# Reading a nanobody interface with a methyltransferase-domain protein

Our starting design was a 119-residue nanobody, modeled against a methyltransferase small domain-containing protein from Alphaproteobacteria. Every structure and every effect on binding here was computed, not measured.

The target: MMAASTALAPDVPAHTIDAFHRGRFWLVQPRQGHRAGMDAMMLAAAVPSGFSGRLADFGAGAGGAALALLSRCPQARAVLVERSAEMAAFAVATLAHPGNAHLGDRALVLTADVTLAGRARAQAGLADKSFDFVIMNPPFNAAEDRSTPDALRRQAHVTEDGLFERWIRSAAAVVKPRGGLAVIARPEQLVAILDAVEGRFGDAEMLCVHPRPEAAAIRIVVRAVLGARGKLSIRPPLILHGPSGNQPTERTEMISNGLASLFGD

The starting nanobody: EVQLVESGGGLVQPGGSLRLSCAASGFTVSDYHMSWVRQAPGKGLEWIGRIYQAGTTKYNPSLQSLVTISRDNSKNTLYLQMNSLRAEDTATYYCARIDPTNLDAFDYWGQGTTVTVSS

Folding the sequences together gives this model.
């Protein structure tokens, strides 16, 4: 039933209110800066369709991936973890939006730093062995946004491996035995992700996302299981568009609108 | 240390109104979902309602017209307004914090405050 709610003005700075899943949920997002898009929909779709557990979204932003998951998986619960108080405010405004009334009681926004370890992480609200699944879209390093020679040299000394290792280490601590992990990233980050997964998660599955059949991948998605011992598999790619034109493939339309899972399960 | 302390209970006549308070310490009330629950003498626990982190509320349908949950973030305090009280509203009233890692459970409870509705 479409709600006849009167939308209250969100208590956040300059924003837009955007529909996803053909209007089944809405995001209150900053007008500029980090905005949910294809990455959030793909990441959410990495979670199996029958998922009914508790999920943490590391680096949740305004809530795009978490709400896409909740919209597709009606029995799921989500904790939206976001370090930025400003972005966390957009996530809270999102959960309060009347168009999300069917989702808001299944989610909570936690302002916290996922890179904390041990007792400090637990005291920040991220208790060990609390979640059935963690999803993450860790921020791209700022060094790629600053392509001066000095920035590039500093990037070489500040490894992105440290970023994925710290985030995946935290995921391994807070996920229950046999719980899941999904990560979306750029293809060049694959080695860092697999290094961080090694010894923590197994049965890893990898999927490439290509804009067109003949084009190089622009994203990867890695999914894995805590404590599993199976080997890496590479799954069939997702192709966003046909060989010509801008029409999304049927698969892309289904995934983007919460009608299919990315890995087919 | 997380603490929840309810107050404002007492004797009230049928048809009366009462506002209960829940003073929170050790955490910020507006960072969590919070609930009110009551237990009448000899009975089980009855959920009254919840205020979400975002400020929206949800109530037990049987009590919805009689109660209002609110909070004052500057005082870190949760409130329960009750109207048109009847004898069956006699109970101990508790506030509780919803577990941030298990949204179907409570991780902290207050000691409760007793309301007696008697003519």
């Amino acid at each position: 039933m479409m709600a006849a709610s009167t939308a209250l003005a969100p208590d956040v700075p300059a924003h837009t209110i955007d529909a996803f899943h053909r209007g089944r949920f809405w995001l209150v997002q900053p007008r500029q800066g980090h905005r949910a898009g294809m990455d959030a929909m793909m990441l959410a779709a990495a979670v199996p369709s029958g998922f009914s557990g508790r999920l943490a979204d590391f680096g949740a932003g305004a809530g795009g991936a978490a709400l896409a998951l909740l919209s597709r998986c009606p029995q799921a619960r989500a904790v939206l973890v976001e370090r930025s108080a400003e972005m966390a405010a957009f996530a809270v405004a999102t959960l309060a939006h009347p168009g999300n009334a069917h989702l808001g009681d299944r989610a909570l926004v936690l302002t916290a730093d996922v890179t904390l370890a041990g007792r400090a992480r637990a005291q920040a609200g991220l208790a060990d062995k609390s979640f059935d699944f963690v999803i993450m879209n860790p921020p791209f390093n700022a060094a790629e946004d600053r392509s001066t020679p000095d920035a590039l040299r500093r990037q070489a000394h500040v490894t992105e491996d440290g970023l994925f290792e710290r985030w995946i280490r935290s995921a391994a601590a807070v996920v229950k035995p046999r719980g899941g992990l999904a990560v979306i990233a750029r293809p060049e980050q694959l080695v860092a992700i697999l290094d961080a997964v090694e010894g923590r998660f197994g049965d890893a599955e990898m999927l490439c996302v290509h804009p067109r059949p003949e084009a190089a991948a622009i994203r990867i998605v890695v999914r894995a299981v805590l404590g599993a011992r199976g080997k890496l598999s590479i799954r069939p790619p997702l192709i966003l568009h046909g060989p010509s034109g801008n029409q999304p493939t049927e698969r892309t339309e289904m995934i983007s609108n919460g009608l299919a899972s990315l890995f087919g399960d | 240390e997380v603490q929840l302390v309810e107050s404002g209970g007492g004797l009230v006549q049928p048809g009366g109104s009462l506002r209960l308070s829940c003073a929170a310490s050790g955490f910020t009330v507006s960072d969590y979902h919070m609930s009110w629950v009551r237990q009448a003498p000899g009975k089980g626990l009855e959920w009254i309602g919840r205020i979400y982190q975002a400020g929206t509320t949800k109530y037990n349908p049987s009590l919805q017209s009689l109660v209002t949950i609110s909070r004052d973030n500057s005082k870190n305090t949760l409130y329960l307004q009750m109207n048109s009280l009847r004898a069956e509203d006699t109970a101990t009233y508790y506030c509780a914090r919803i577990d941030p890692t298990n949204l179907d459970a409570f991780d902290y409870w207050g000691q409760g405050t007793t309301v007696t509705v008697s003519s």

Numbering runs sequentially along each chain, without an antibody scheme. The nanobody sat across a target strand, A107 to L110, and the loop leading into it. From CDR1, H33 hydrogen-bonded to the backbone of target A107. In CDR2, Q53 did the same with target V109, A54 rested on target A96, and Y52 and K58 met target D105. In CDR3, L103 lay along target R106 to L108, T101 and N102 hydrogen-bonded to target R54, and D104 paired with target R77.

Each design was built on, and compared with, the best one so far, which I'll call the parent.

## CDR3 along the strand and nearby loops

Let's begin with T101→L, which rendered the nanobody a less potent binder in the prediction. Leucine kept the backbone hydrogen bond to target R54 and the contact with target F131, but lost target S130. A small polar side chain may have suited that serine better. The parent stayed.

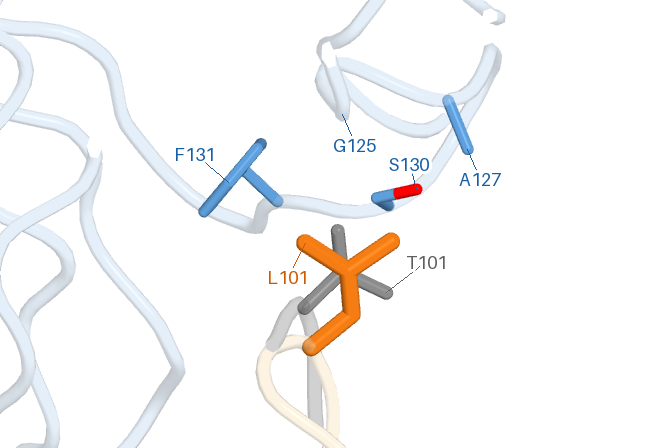
T101→L, with the old side chain in gray, the new one in orange, and target G125, A127, S130 and F131 in blue. Throughout, dashed lines are the polar contacts of just the one model drawn; the description keeps to bonds found in a majority of the models.

Under P100→I, predicted binding was better. Proline had only grazed target V79 and L108, whereas isoleucine settled against target L108, L110 and G125, probably burying more nonpolar surface. Elsewhere, binder R50 gained a salt bridge and Y52 a hydrogen bond to target D105, while contacts with target A96 and F131 lapsed. This design became the parent.

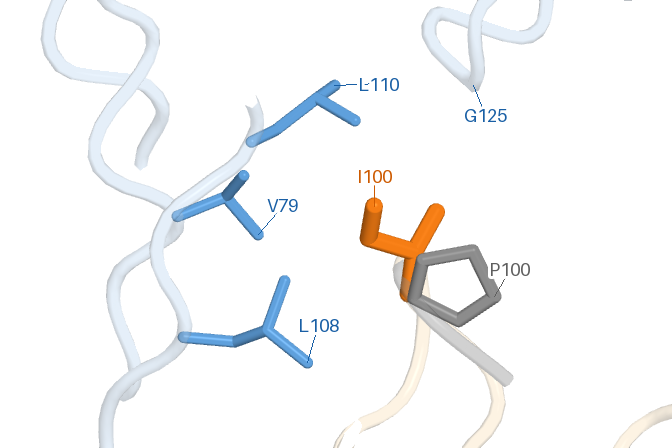
P100→I beside target V79, L108, L110 and G125.

## Around the target's D105 loop

When Y52→N was modeled, the complex was destabilized. Tyrosine had both leaned on target D105 and hydrogen-bonded to it. Asparagine made no lasting contact, perhaps because it offered too little bulk to cover the loop. The mutation was dropped.

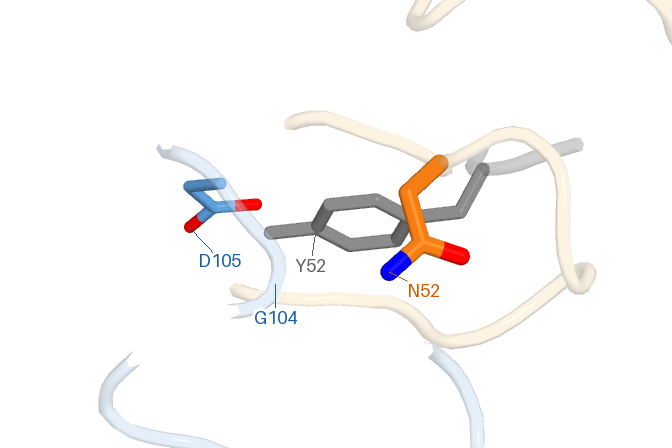
Y52→N beside target G104 and D105.

R50→Y/L103→K made the nanobody a far weaker predicted binder, and the parent stood. The pair removed the arginine that bridged to target D105 and put a positive charge where leucine had lain along target R106, A107 and L108. Either could have been costly, but the design could not be placed reliably, so its contacts were unknown.

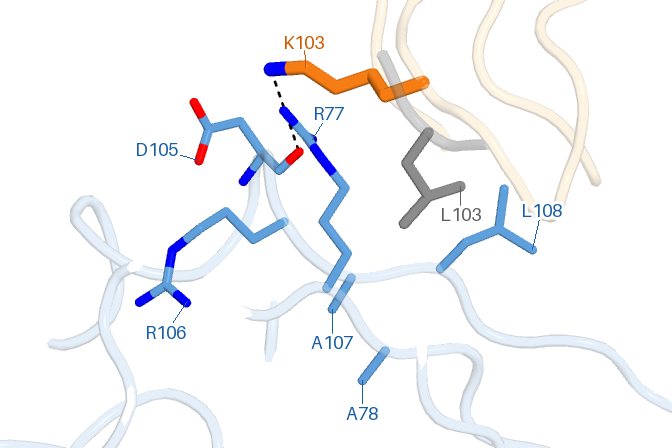
L103→K among target R77, R106, A107 and L108.

Under Y52→D/D99→A, computed binding was far worse, so neither mutation was kept. Binder position 52 lost its hold on target D105, plausibly because the two aspartates repelled each other. Position 99 had no stable target contact before or after, while binder I100 slipped off target L108 and G125. We can't divide the loss between the two mutations.

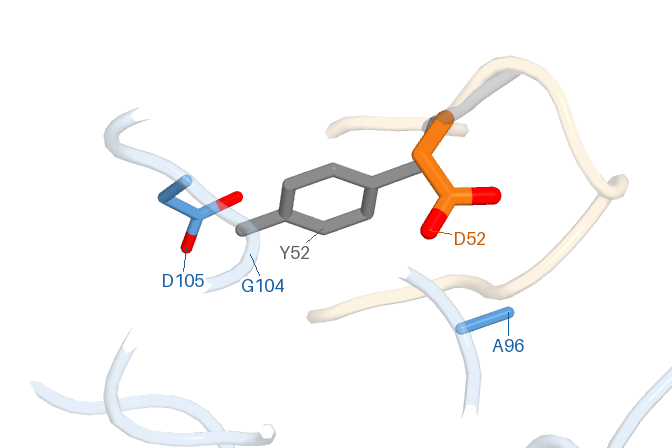
Y52→D with target A96, G104 and D105.

## The strand and its flanks

When Q53→T/A54→L was modeled, the complex was greatly destabilized, and the design was set aside. Glutamine had touched target V92 and V109 and hydrogen-bonded to the V109 backbone, while alanine had only brushed target V92 and A96. Threonine may have been too short, or leucine too large beside that helix, but no dependable structure emerged to tell us.

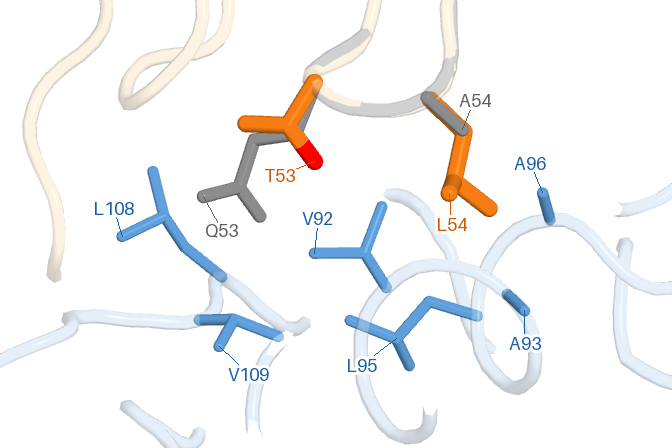
Q53→T/A54→L laid onto the parent's pose, near target V92, L95, A96 and V109.

I100→V/D104→E left the nanobody much less potent in predicted binding, and the parent was unchanged. Valine trimmed a carbon from the side chain covering target L108, L110 and G125, and glutamate added one to the side chain paired with target R77. The new pose was uncertain, but the result suggested that length mattered at one or both sites.

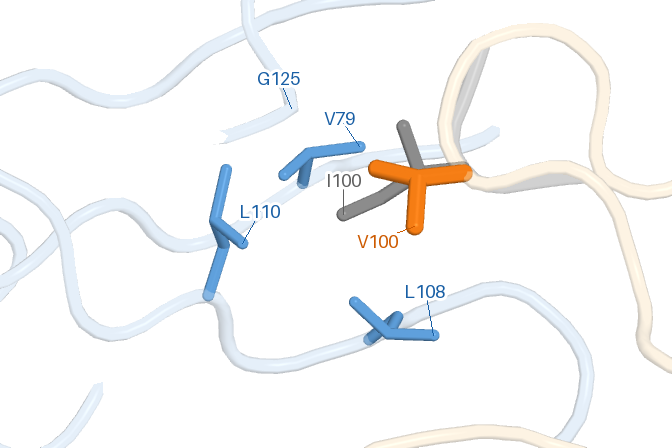
I100→V with target V79, L108, L110 and G125.

With I100→T/D104→N, predicted binding was far worse, and this pair was also discarded. Threonine brought a hydroxyl to the position facing the target's leucines, and asparagine removed the charge that had paired with target R77. Both are plausible costs, though again the binding geometry was unresolved.

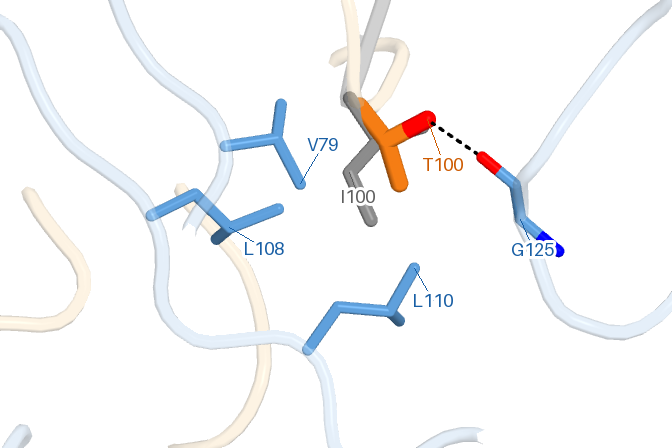
I100→T with target V79, L108, L110 and G125.

## The D105 loop and the target's arginines

Modeling Y52→D/N102→Y gave a much less stable complex, which was not carried forward. In the parent, Y52 had engaged target D105, and N102 had rested against target R54. Without a trustworthy pose we can't judge the new tyrosine, particularly as aspartate at 52 had already appeared in another large loss.

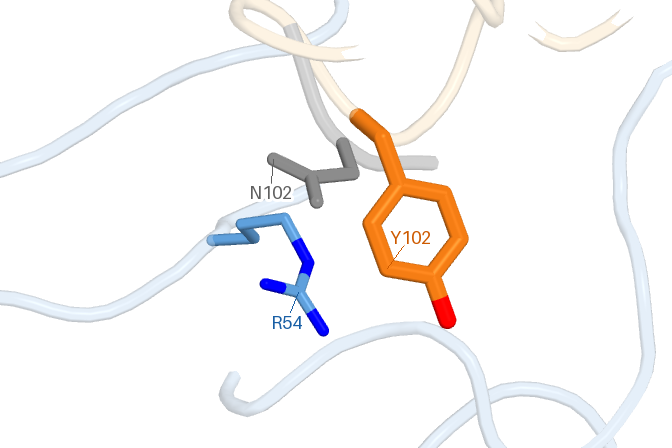
N102→Y laid onto the parent's pose, beside target R54.

Y52→L/T56→G rendered the nanobody a more potent predicted binder, and it became the parent. Leucine gave up the hydrogen bond to target D105 but fitted against both G104 and D105, suggesting that covering this loop mattered more than that bond. Glycine lost threonine's glancing touch on target A96. Nearby, binder A54 gained contact with target L95 and A96, while Q53 left target V92. Neither mutation can take the credit alone.

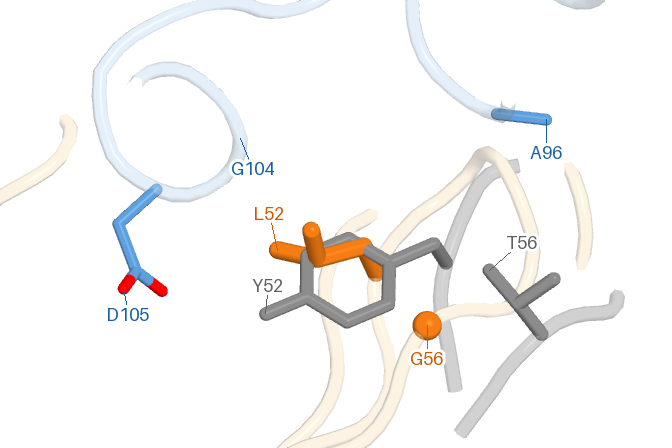
Y52→L/T56→G near target A96, G104 and D105.

Under N102→I/L103→E, computed binding was far worse, and the parent stayed. Isoleucine lost asparagine's hydrogen bond and contact with target R54. Glutamate gave up leucine's seat on target R106 to L108 and merely skimmed target R77. Binder D104 also lost its salt bridge to that arginine, although Q53 gained target L108. Reversing the polar and nonpolar character of these neighbors apparently mismatched the surface beneath them.

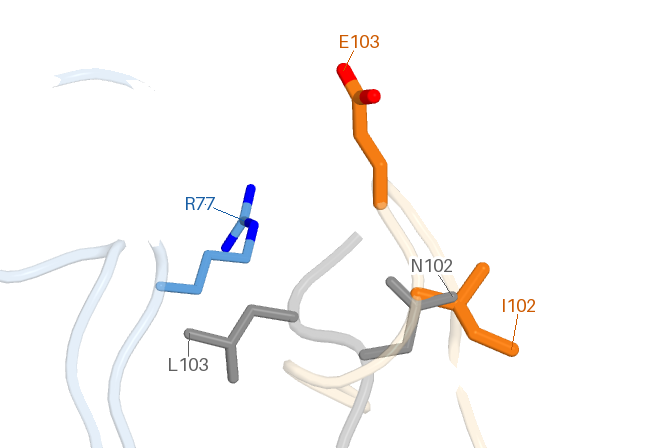
N102→I/L103→E near target R77, with the parent laid onto the new pose.

## CDR2 and CDR3 across the site

When A54→G/I100→P was modeled, the complex was destabilized, and the pair was dropped. Without alanine's methyl group, binder position 54 went from resting on target L95 and A96 to grazing V92 and A96. Proline lost isoleucine's close fit to target L108 and L110, consistent with the earlier single mutation there. Binder Q53 gained target L108, but T101 and N102 lost packing against target S130 and R54, respectively.

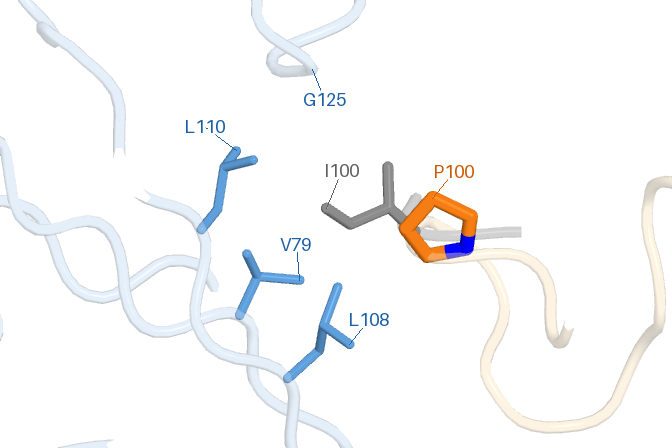
I100→P beside target V79, L108, L110 and G125.

Q53→N/I100→P made the nanobody far less potent in predicted binding, so the parent remained. Asparagine is one carbon shorter than glutamine and may have fallen short of the target V109 backbone, compounding the loss of isoleucine against target L108 and L110. That is an inference, since the complex had no well-defined arrangement.

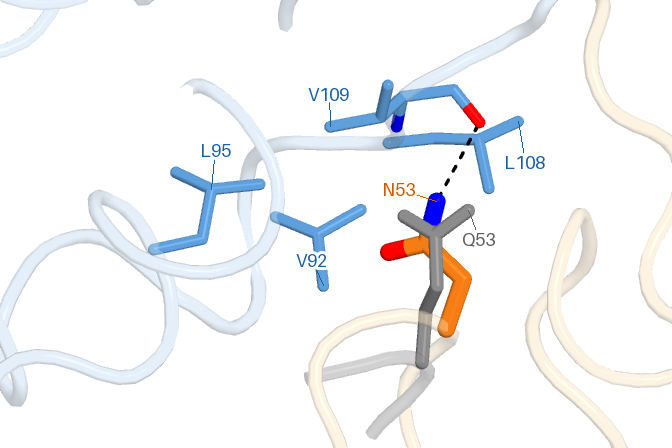
Q53→N with target V92, L95, L108 and V109.

Under L52→K/N102→D, predicted binding was far worse, and neither mutation was retained. You might have expected lysine to pair with target D105, and aspartate with target R54. But they replaced a leucine that fitted the loop and an asparagine that already hydrogen-bonded to the arginine, and no reliable pose resulted. Matching charges on paper was apparently not enough.

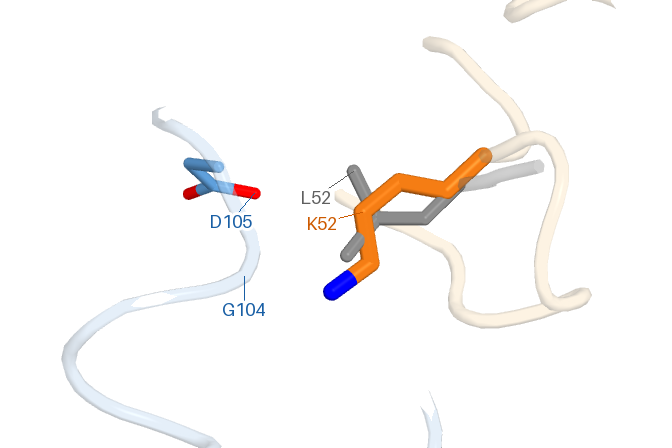
L52→K beside target G104 and D105.

When I98→V/D99→G was modeled, the complex was greatly stabilized, and this design became the parent. Neither position held a steady contact with the target before or after. Binder R50 and K58 lost their salt bridges to target D105, with K58 instead lying against it and hydrogen-bonding to the backbone of target A101. Binder Q53 gained target L108. These contacts don't readily explain so large a gain; perhaps the smaller residues let CDR3 settle differently.

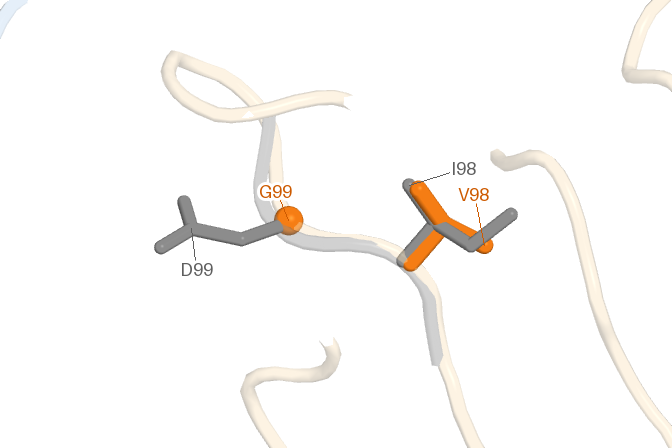
I98→V/D99→G, with no target residue close enough to be drawn.

## The whole interface

The best design overall carried Y52→L/T56→G/I98→V/D99→G/P100→I. It was predicted to bind far better than the start, with a confidently modeled interface.

Its sequence: EVQLVESGGGLVQPGGSLRLSCAASGFTVSDYHMSWVRQAPGKGLEWIGRILQAGGTKYNPSLQSLVTISRDNSKNTLYLQMNSLRAEDTATYYCARVGITNLDAFDYWGQGTTVTVSS

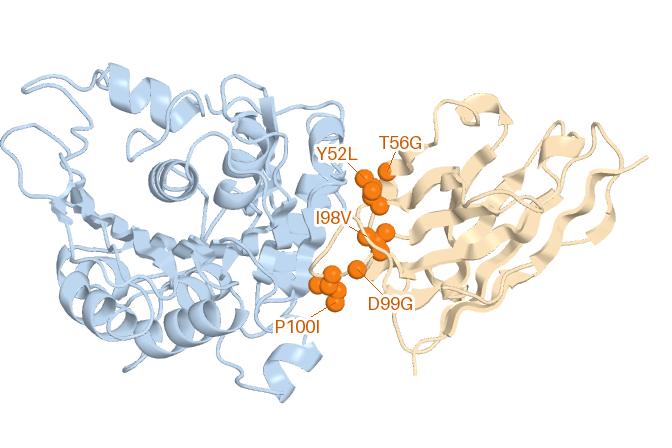
The final complex, with the target in pale blue, the binder in pale orange, and side chains that differ from the start as orange spheres.

So what did this target want? The predictions favored nonpolar side chains at three binder positions: I100 on target L108 and L110, L103 along target R106 to L108, and L52 on target G104 and D105. Of these, only isoleucine's benefit was isolated by a single mutation.

Around them, the favored design used H33, Q53 and K58 to hydrogen-bond to the target backbone, a small A54 against the helix, a neutral N102 at target R54, and an acidic D104 at target R77. Threonine was preferred to leucine at binder position 101, and V98 and G99 were favored as a pair, apparently indirectly.

The predictions disfavored proline at binder position 100 and asparagine at 52. They also went against designs that charged 52 or 103, shortened 53, or replaced N102 or D104, though those warnings all came from paired mutations.